# Minibinder variants against a bacteriocin immunity protein

Target, a bacteriocin immunity protein from Lactobacillales: MDKEIKNNAQRYVGDLIKLLESRTEQPSKLLDITDVLSQVSLKLDSESNPEVLVNKLVNYIRSVAIAGRINFSKEEEALVIELGTIGQKAGINGQYMADFSDKSQFYGIFDKNKIPRR

Starting minibinder, 86 residues: SREEKLERARRVLENALRGLLRIVEDERVRSLFEEIISISSGGDIEGALEDLYDKSYELADIKDPKAQAALVLALQAYDVAWKIIN

The target's site combines a helical surface, including N59, R62, I66, E77, I81 and E82, with loops at R69 to F72 and N93 to F100. The binder meets it mainly through helix 4, with helix 3 alongside.

All structures and binding changes here are computed by a prediction model, not measured. Each variant mutates the reference, the best binder so far, and is compared with it. Mutations carry forward only when a variant becomes the new reference.

## D79Y

D79, on binder helix 4, forms a salt bridge with target R62, rests against I81 and lies near the like-charged E77. Would the D79Y variant bind more weakly than the reference, or more strongly?

More weakly, the model predicts. It finds no reliable placement for the binder, plausibly because neutral tyrosine cannot replace the charge pairing with R62.

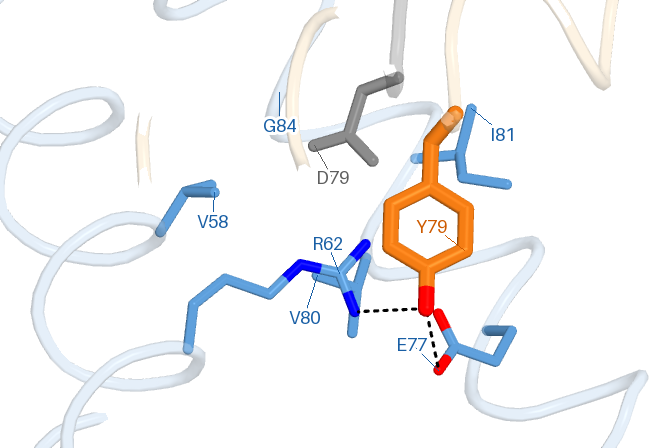
D79Y, with the old side chain in gray, the new one in orange, and target residues including R62, E77 and I81 in blue. Throughout, dashed lines are the polar contacts of just the one model drawn; the text follows the consensus of the predictions, so the two can differ.

## V72M

V72, on helix 4, nestles among target N59, R62, S63 and F100. Does V72M strengthen or weaken the complex?

It is predicted to weaken it. The binding geometry becomes uncertain, and methionine may be too long for a space that suits compact valine.

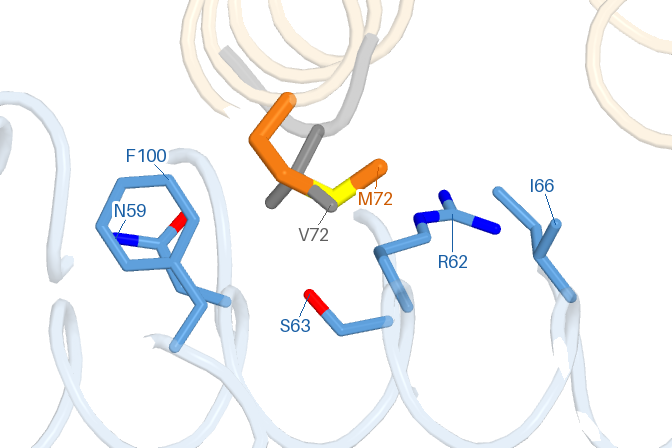
V72M among target N59, R62, S63 and F100.

## K83A

K83, late in helix 4, makes a salt bridge with target E82 and leans on T85. Does K83A help or harm binding?

Neither, really, in the prediction, so the reference stays. Alanine only grazes target I81 and T85, while binder Y53 trades its hold on target E77 for a hydrogen bond to N71. The salt bridge seems dispensable, as peripheral charge pairs often are.

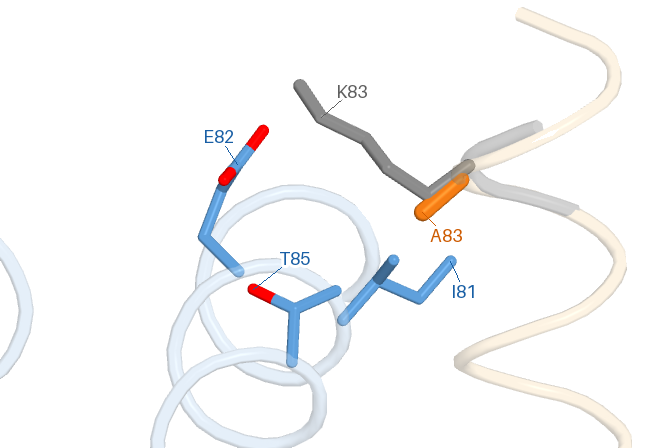
K83A beside target I81, E82 and T85.

## S56E and D79Y

S56, on helix 3, just brushes target I66, and D79 pairs with target R62. What is the expected outcome of S56E with D79Y?

Probably diminished binding. No dependable complex emerges. D79Y alone fares similarly, so S56E offers no evident rescue, and its own effect is unknown.

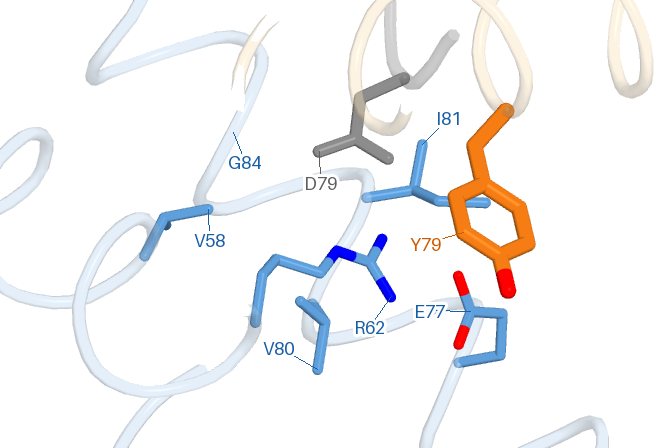
D79Y with target R62, E77 and I81.

## V72S and K83R

V72 sits against target N59, R62, S63 and F100, and K83 pairs with target E82. Would V72S with K83R bind more weakly or more strongly?

More weakly, by the computation, which leaves the new contacts unresolved. Arginine keeps the charge at a position that tolerates alanine, so suspicion falls on small, polar serine giving up valine's packing, though it is not tested alone.

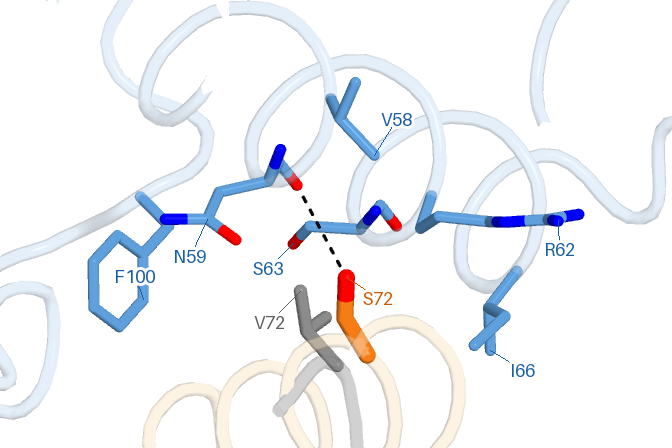
V72S among target N59, R62, S63 and F100.

## I23K and Y78W

I23, on helix 1, rests on target Y96, while Y78, on helix 4, scarcely reaches target R62, E77 and I81. Do I23K and Y78W strengthen or weaken the complex?

They strengthen the modelled complex, and this variant becomes the reference. W78 settles against target I81, while K23 has no consistent partner. The larger indole ring may cover that hydrophobic patch better, but the two contributions cannot be separated.

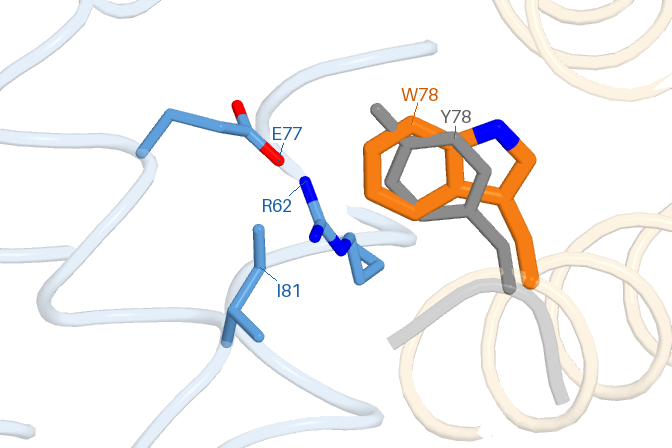
Y78W beside target R62, E77 and I81.

## Y53I and K66E

Y53, on helix 3, lies against target E77 and hydrogen-bonds to it. K66, on helix 4, skims target Y96. Do Y53I and K66E help or harm binding?

They harm predicted binding greatly, and the binder cannot be placed with confidence. Isoleucine lacks tyrosine's hydroxyl and glutamate reverses a charge, so either could be responsible.

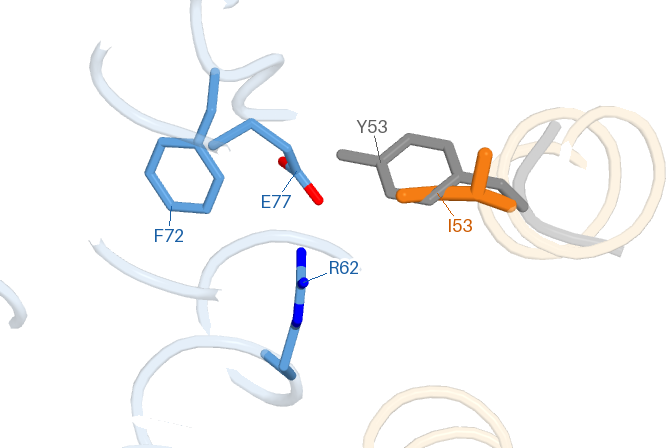
Y53I near target R62, F72 and E77.

## Y53Q and Y57W

Y53 bonds to target E77. One turn along helix 3, Y57 lies across target A65, I66, R69 and I70, hydrogen-bonding to the I70 backbone. What is the expected outcome of Y53Q with Y57W?

Probably much diminished binding, with no trustworthy arrangement of the two proteins. Glutamine may fall short of E77, and tryptophan may fit the loop poorly. Both variants that remove Y53 fare badly, though each carries a second mutation.

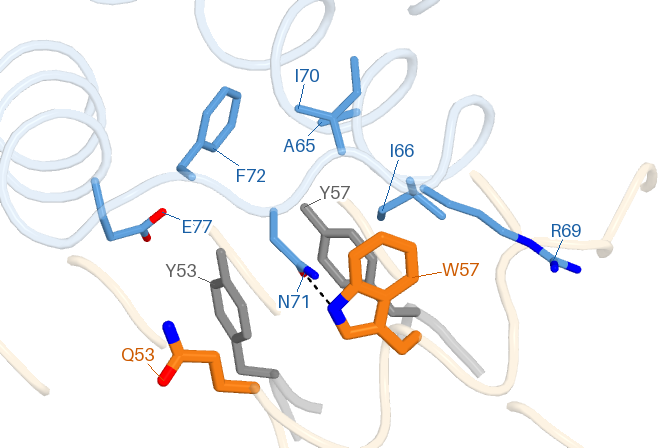
Y57W and Y53Q with target I66, R69, I70, N71 and E77.

## L73F

L73, on helix 4, presses against target F100. Would the L73F variant bind more weakly or more strongly?

More weakly, according to the model, which no longer settles on a placement. Both side chains are hydrophobic, so shape is the likelier problem: a rigid ring may not fit where leucine does.

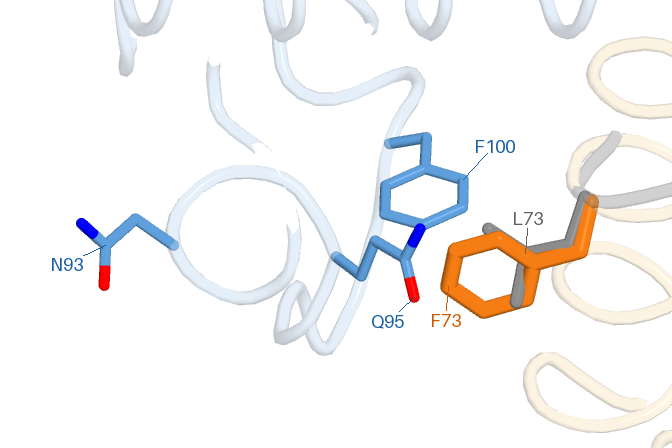
L73F near target N93, Q95 and F100.

## W82M

W82, near the end of helix 4, lies on target I81. Does W82M strengthen or weaken the complex?

It strengthens the predicted complex greatly and joins the reference. Methionine itself hardly meets I81, but binder W78, D79 and K83 gain packing against target E77, G84 and E82, respectively. Removing a bulky ring one turn from W78 may let these neighbors sit closer.

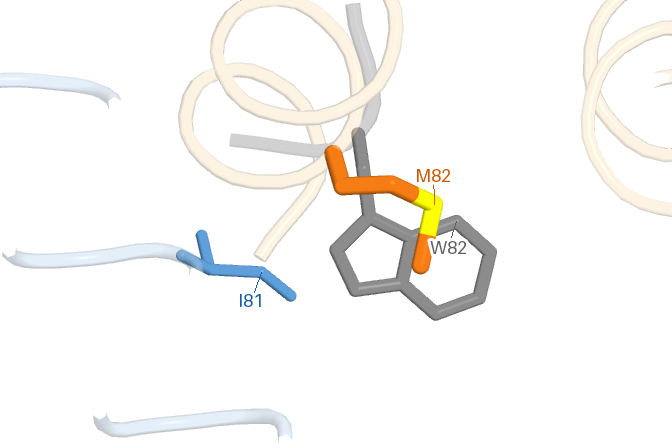
W82M beside target I81.

## Y57K and A60G

Y57 covers target A65, I66, R69 and I70, and A60, in the following binder loop, rests on target I66. Do Y57K and A60G help or harm binding?

They help, in the model, and both carry forward. K57 keeps most of the packing and the bond to the target's I70 backbone, adding hydrogen bonds with R69 and N71. G60 makes only slight contact. Binder Y53 gains target N71 and the F72 backbone, and binder L71 meets target I66, although binder D79 and K83 lose some packing. A flexible lysine and a smaller loop residue may together seat the binder closer to this target loop.

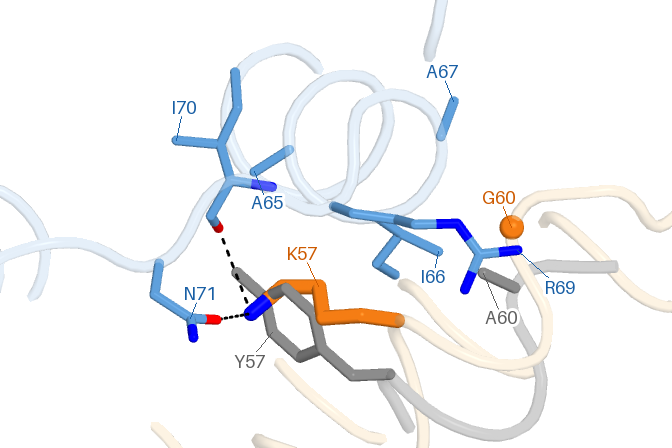
Y57K and A60G with target A65, I66, A67, R69, I70 and N71.

## K66Y

K66, at the start of helix 4, has only glancing contact with target Y96. What is the expected outcome of K66Y?

Probably much diminished binding, and the binder's position becomes uncertain. So light a contact does not explain the loss. The lysine's charge or its role in the binder's fold might matter.

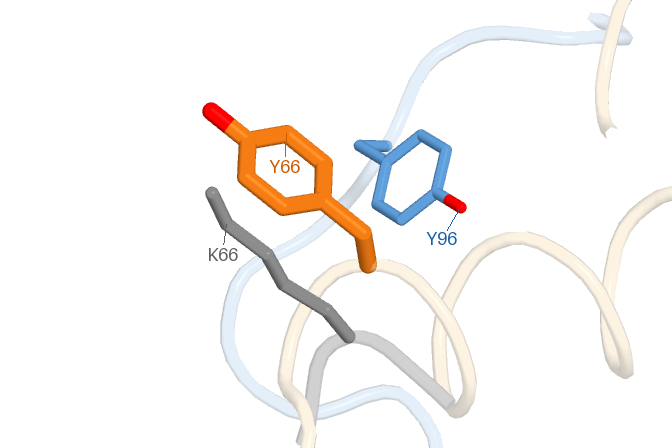
K66Y, laid onto the reference's pose, near target Y96.

## G60K and A70L

G60 just brushes target I66 and A67, and A70, on helix 4, grazes target Y96. Would G60K with A70L bind more weakly or more strongly?

Far more weakly, the model suggests, and it offers no reliable complex. Both mutations add bulk close to the target, which may hold the surfaces apart.

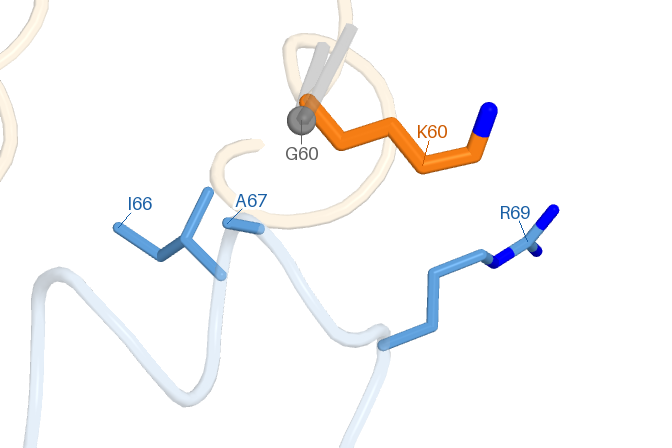
G60K near target I66, A67 and R69.

## K57Y and W78Y

K57 hydrogen-bonds with target R69, I70 and N71, and W78 now lies against target R62, E77 and I81. Do K57Y and W78Y strengthen or weaken the complex?

Restoring the two starting tyrosines is predicted to weaken it. Y57 makes no bond to N71, Y78 hardly reaches its neighbors, and binder Y53 loses target N71 and F72. New hydrogen bonds from binder Q68 to target S63 apparently do not compensate. This supports K57 and W78 jointly, without dividing the credit.

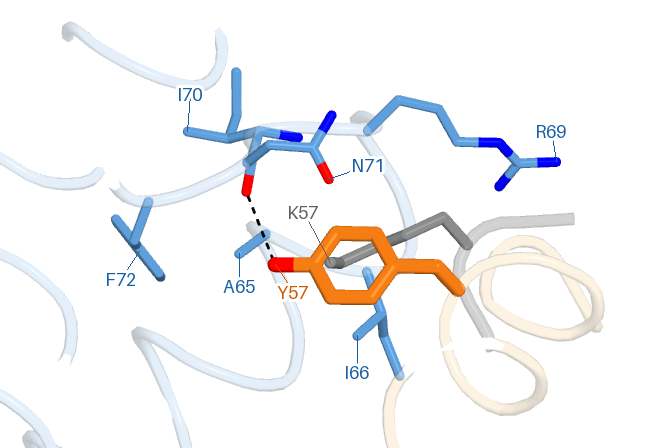
K57Y with target I66, R69, I70, N71 and F72.

## A70I and K83V

A70 skims target Y96, while K83 touches target I81 and pairs with E82. Do A70I and K83V help or harm binding?

They harm computed binding severely. Both new side chains make only faint contact, binder A69 loses target Y96, and binder Q76 loses target N93 and G94. Since K83A is neutral in the starting design, crowding at position 70 is the likelier cause, although valine is also a poorer helix former than alanine.

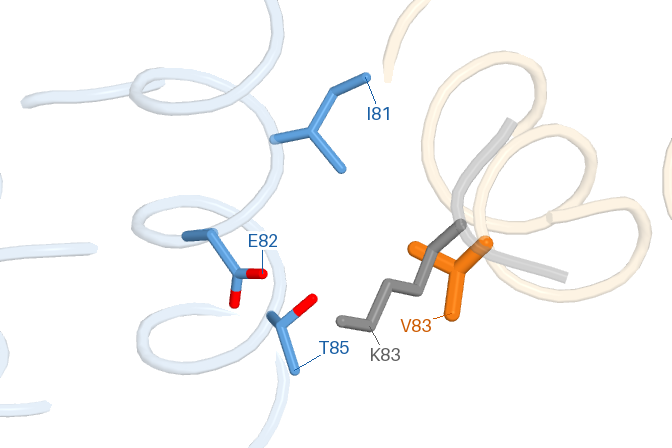
K83V beside target I81, E82 and T85.

## L73V and D79P

L73 now fits against target G94, Q95, Y96 and F100, and D79 keeps its salt bridge with target R62. What is the expected outcome of L73V with D79P?

Probably much diminished binding. V73 has no lasting contact, and P79 touches target I81 but forms no salt bridge. Binder Q76 and W78 lose contacts too. Valine appears too short for the loop, and proline may distort helix 4 as well as removing its charge pair.

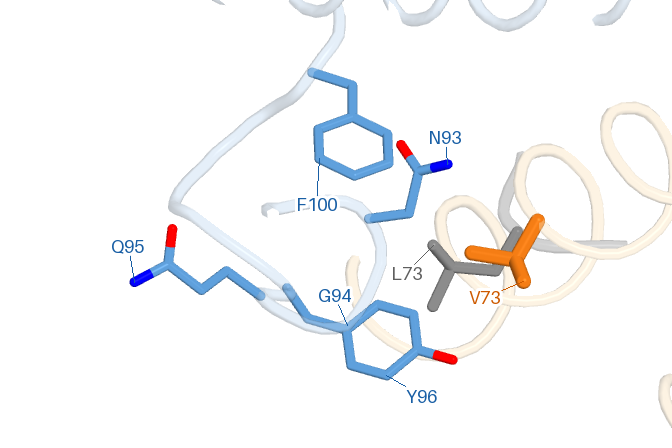
L73V near target G94, Q95, Y96 and F100.

## K23L and L73H

In this reference K23 lies against target Y96, part of the loop that L73 also engages. Would K23L with L73H bind more weakly or more strongly?

Far more weakly, as modelled. L23 finds no steady partner and H73 retains only target F100, while binder Q76 and W78 lose target N93 and R62, respectively. As with L73F, a flat ring may be a poor substitute for leucine, though K23L could share the blame.

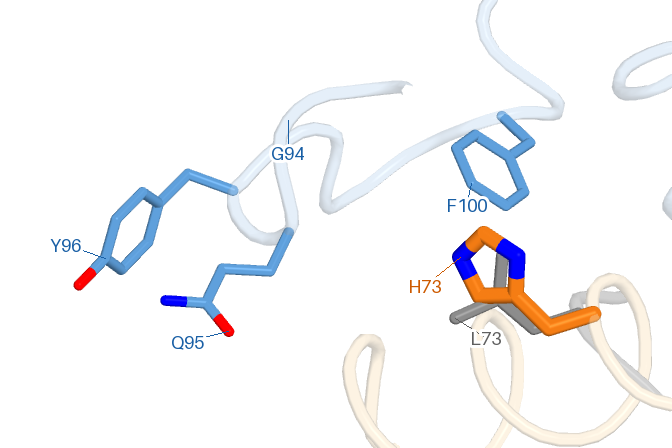
L73H with target G94, Q95, Y96 and F100.

## K23Y and A69L

K23 touches target Y96, and A69, on helix 4, tucks against target Y96 and F100. Do K23Y and A69L strengthen or weaken the complex?

They are predicted to weaken it greatly. Y23 makes no consistent contact and L69 keeps only F100. Binder L73 loses target G94 and F100, and binder Q76 loses target N93. Leucine's bulk may push the loop away, but its effect is not isolated.

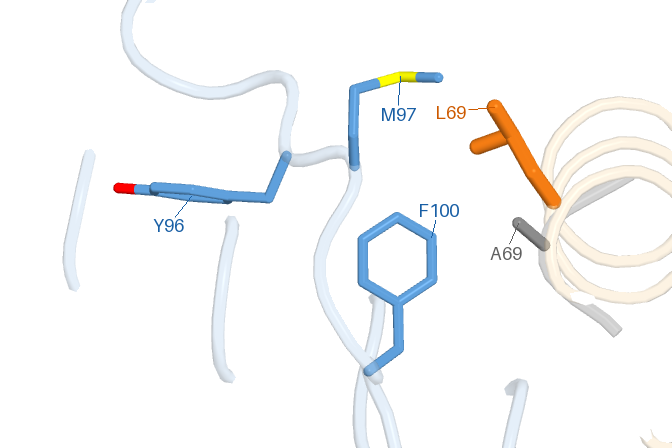
A69L beside target Y96, M97 and F100.

## What this target wants from a binder

The best design of the series carries I23K, Y57K, A60G, Y78W and W82M. It is predicted to bind far better than the start, with a confidently modelled interface.

Its sequence: SREEKLERARRVLENALRGLLRKVEDERVRSLFEEIISISSGGDIEGALEDLYDKSKELGDIKDPKAQAALVLALQAWDVAMKIIN

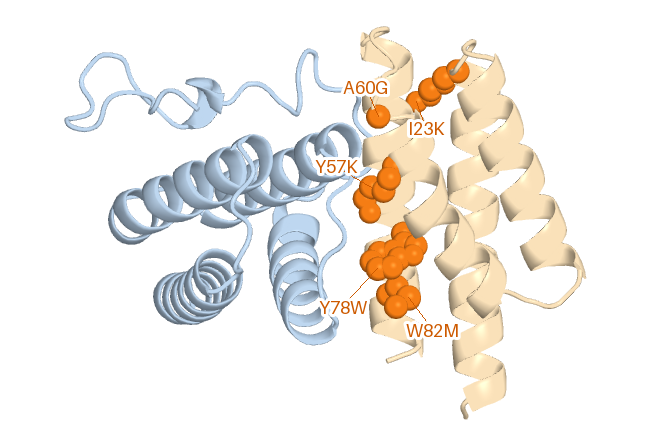
The final complex, with the target in pale blue, the binder in pale orange, and side chains that differ from the start as orange spheres.

The predictions favor closely fitted nonpolar side chains along binder helix 4: A69 and L73 against target Y96 and F100, compact V72 among target N59, S63 and F100, and L71 and L75 on target I66. Further along, they favor an acidic D79 opposite target R62, and a broad W78 over target I81 accompanied by a slimmer methionine at 82. W82M is the only gain traced to a single mutation.

Hydrogen bonds flank this packing. Binder Y53 reaches target E77 and the F72 backbone, binder K57 engages target R69 to N71, and binder Q76 links target N59 and G94. Binder K23 rests on target Y96, while the salt bridge from binder K83 appears optional, at least in the starting design.

The predictions argue against methionine at binder position 72, phenylalanine at 73, and tyrosine at 66 or 79. On the less certain evidence of paired mutations, they also favor keeping Y53, avoiding smaller or polar replacements at 72 and 73, leaving proline out of helix 4, and keeping positions 60, 69 and 70 small.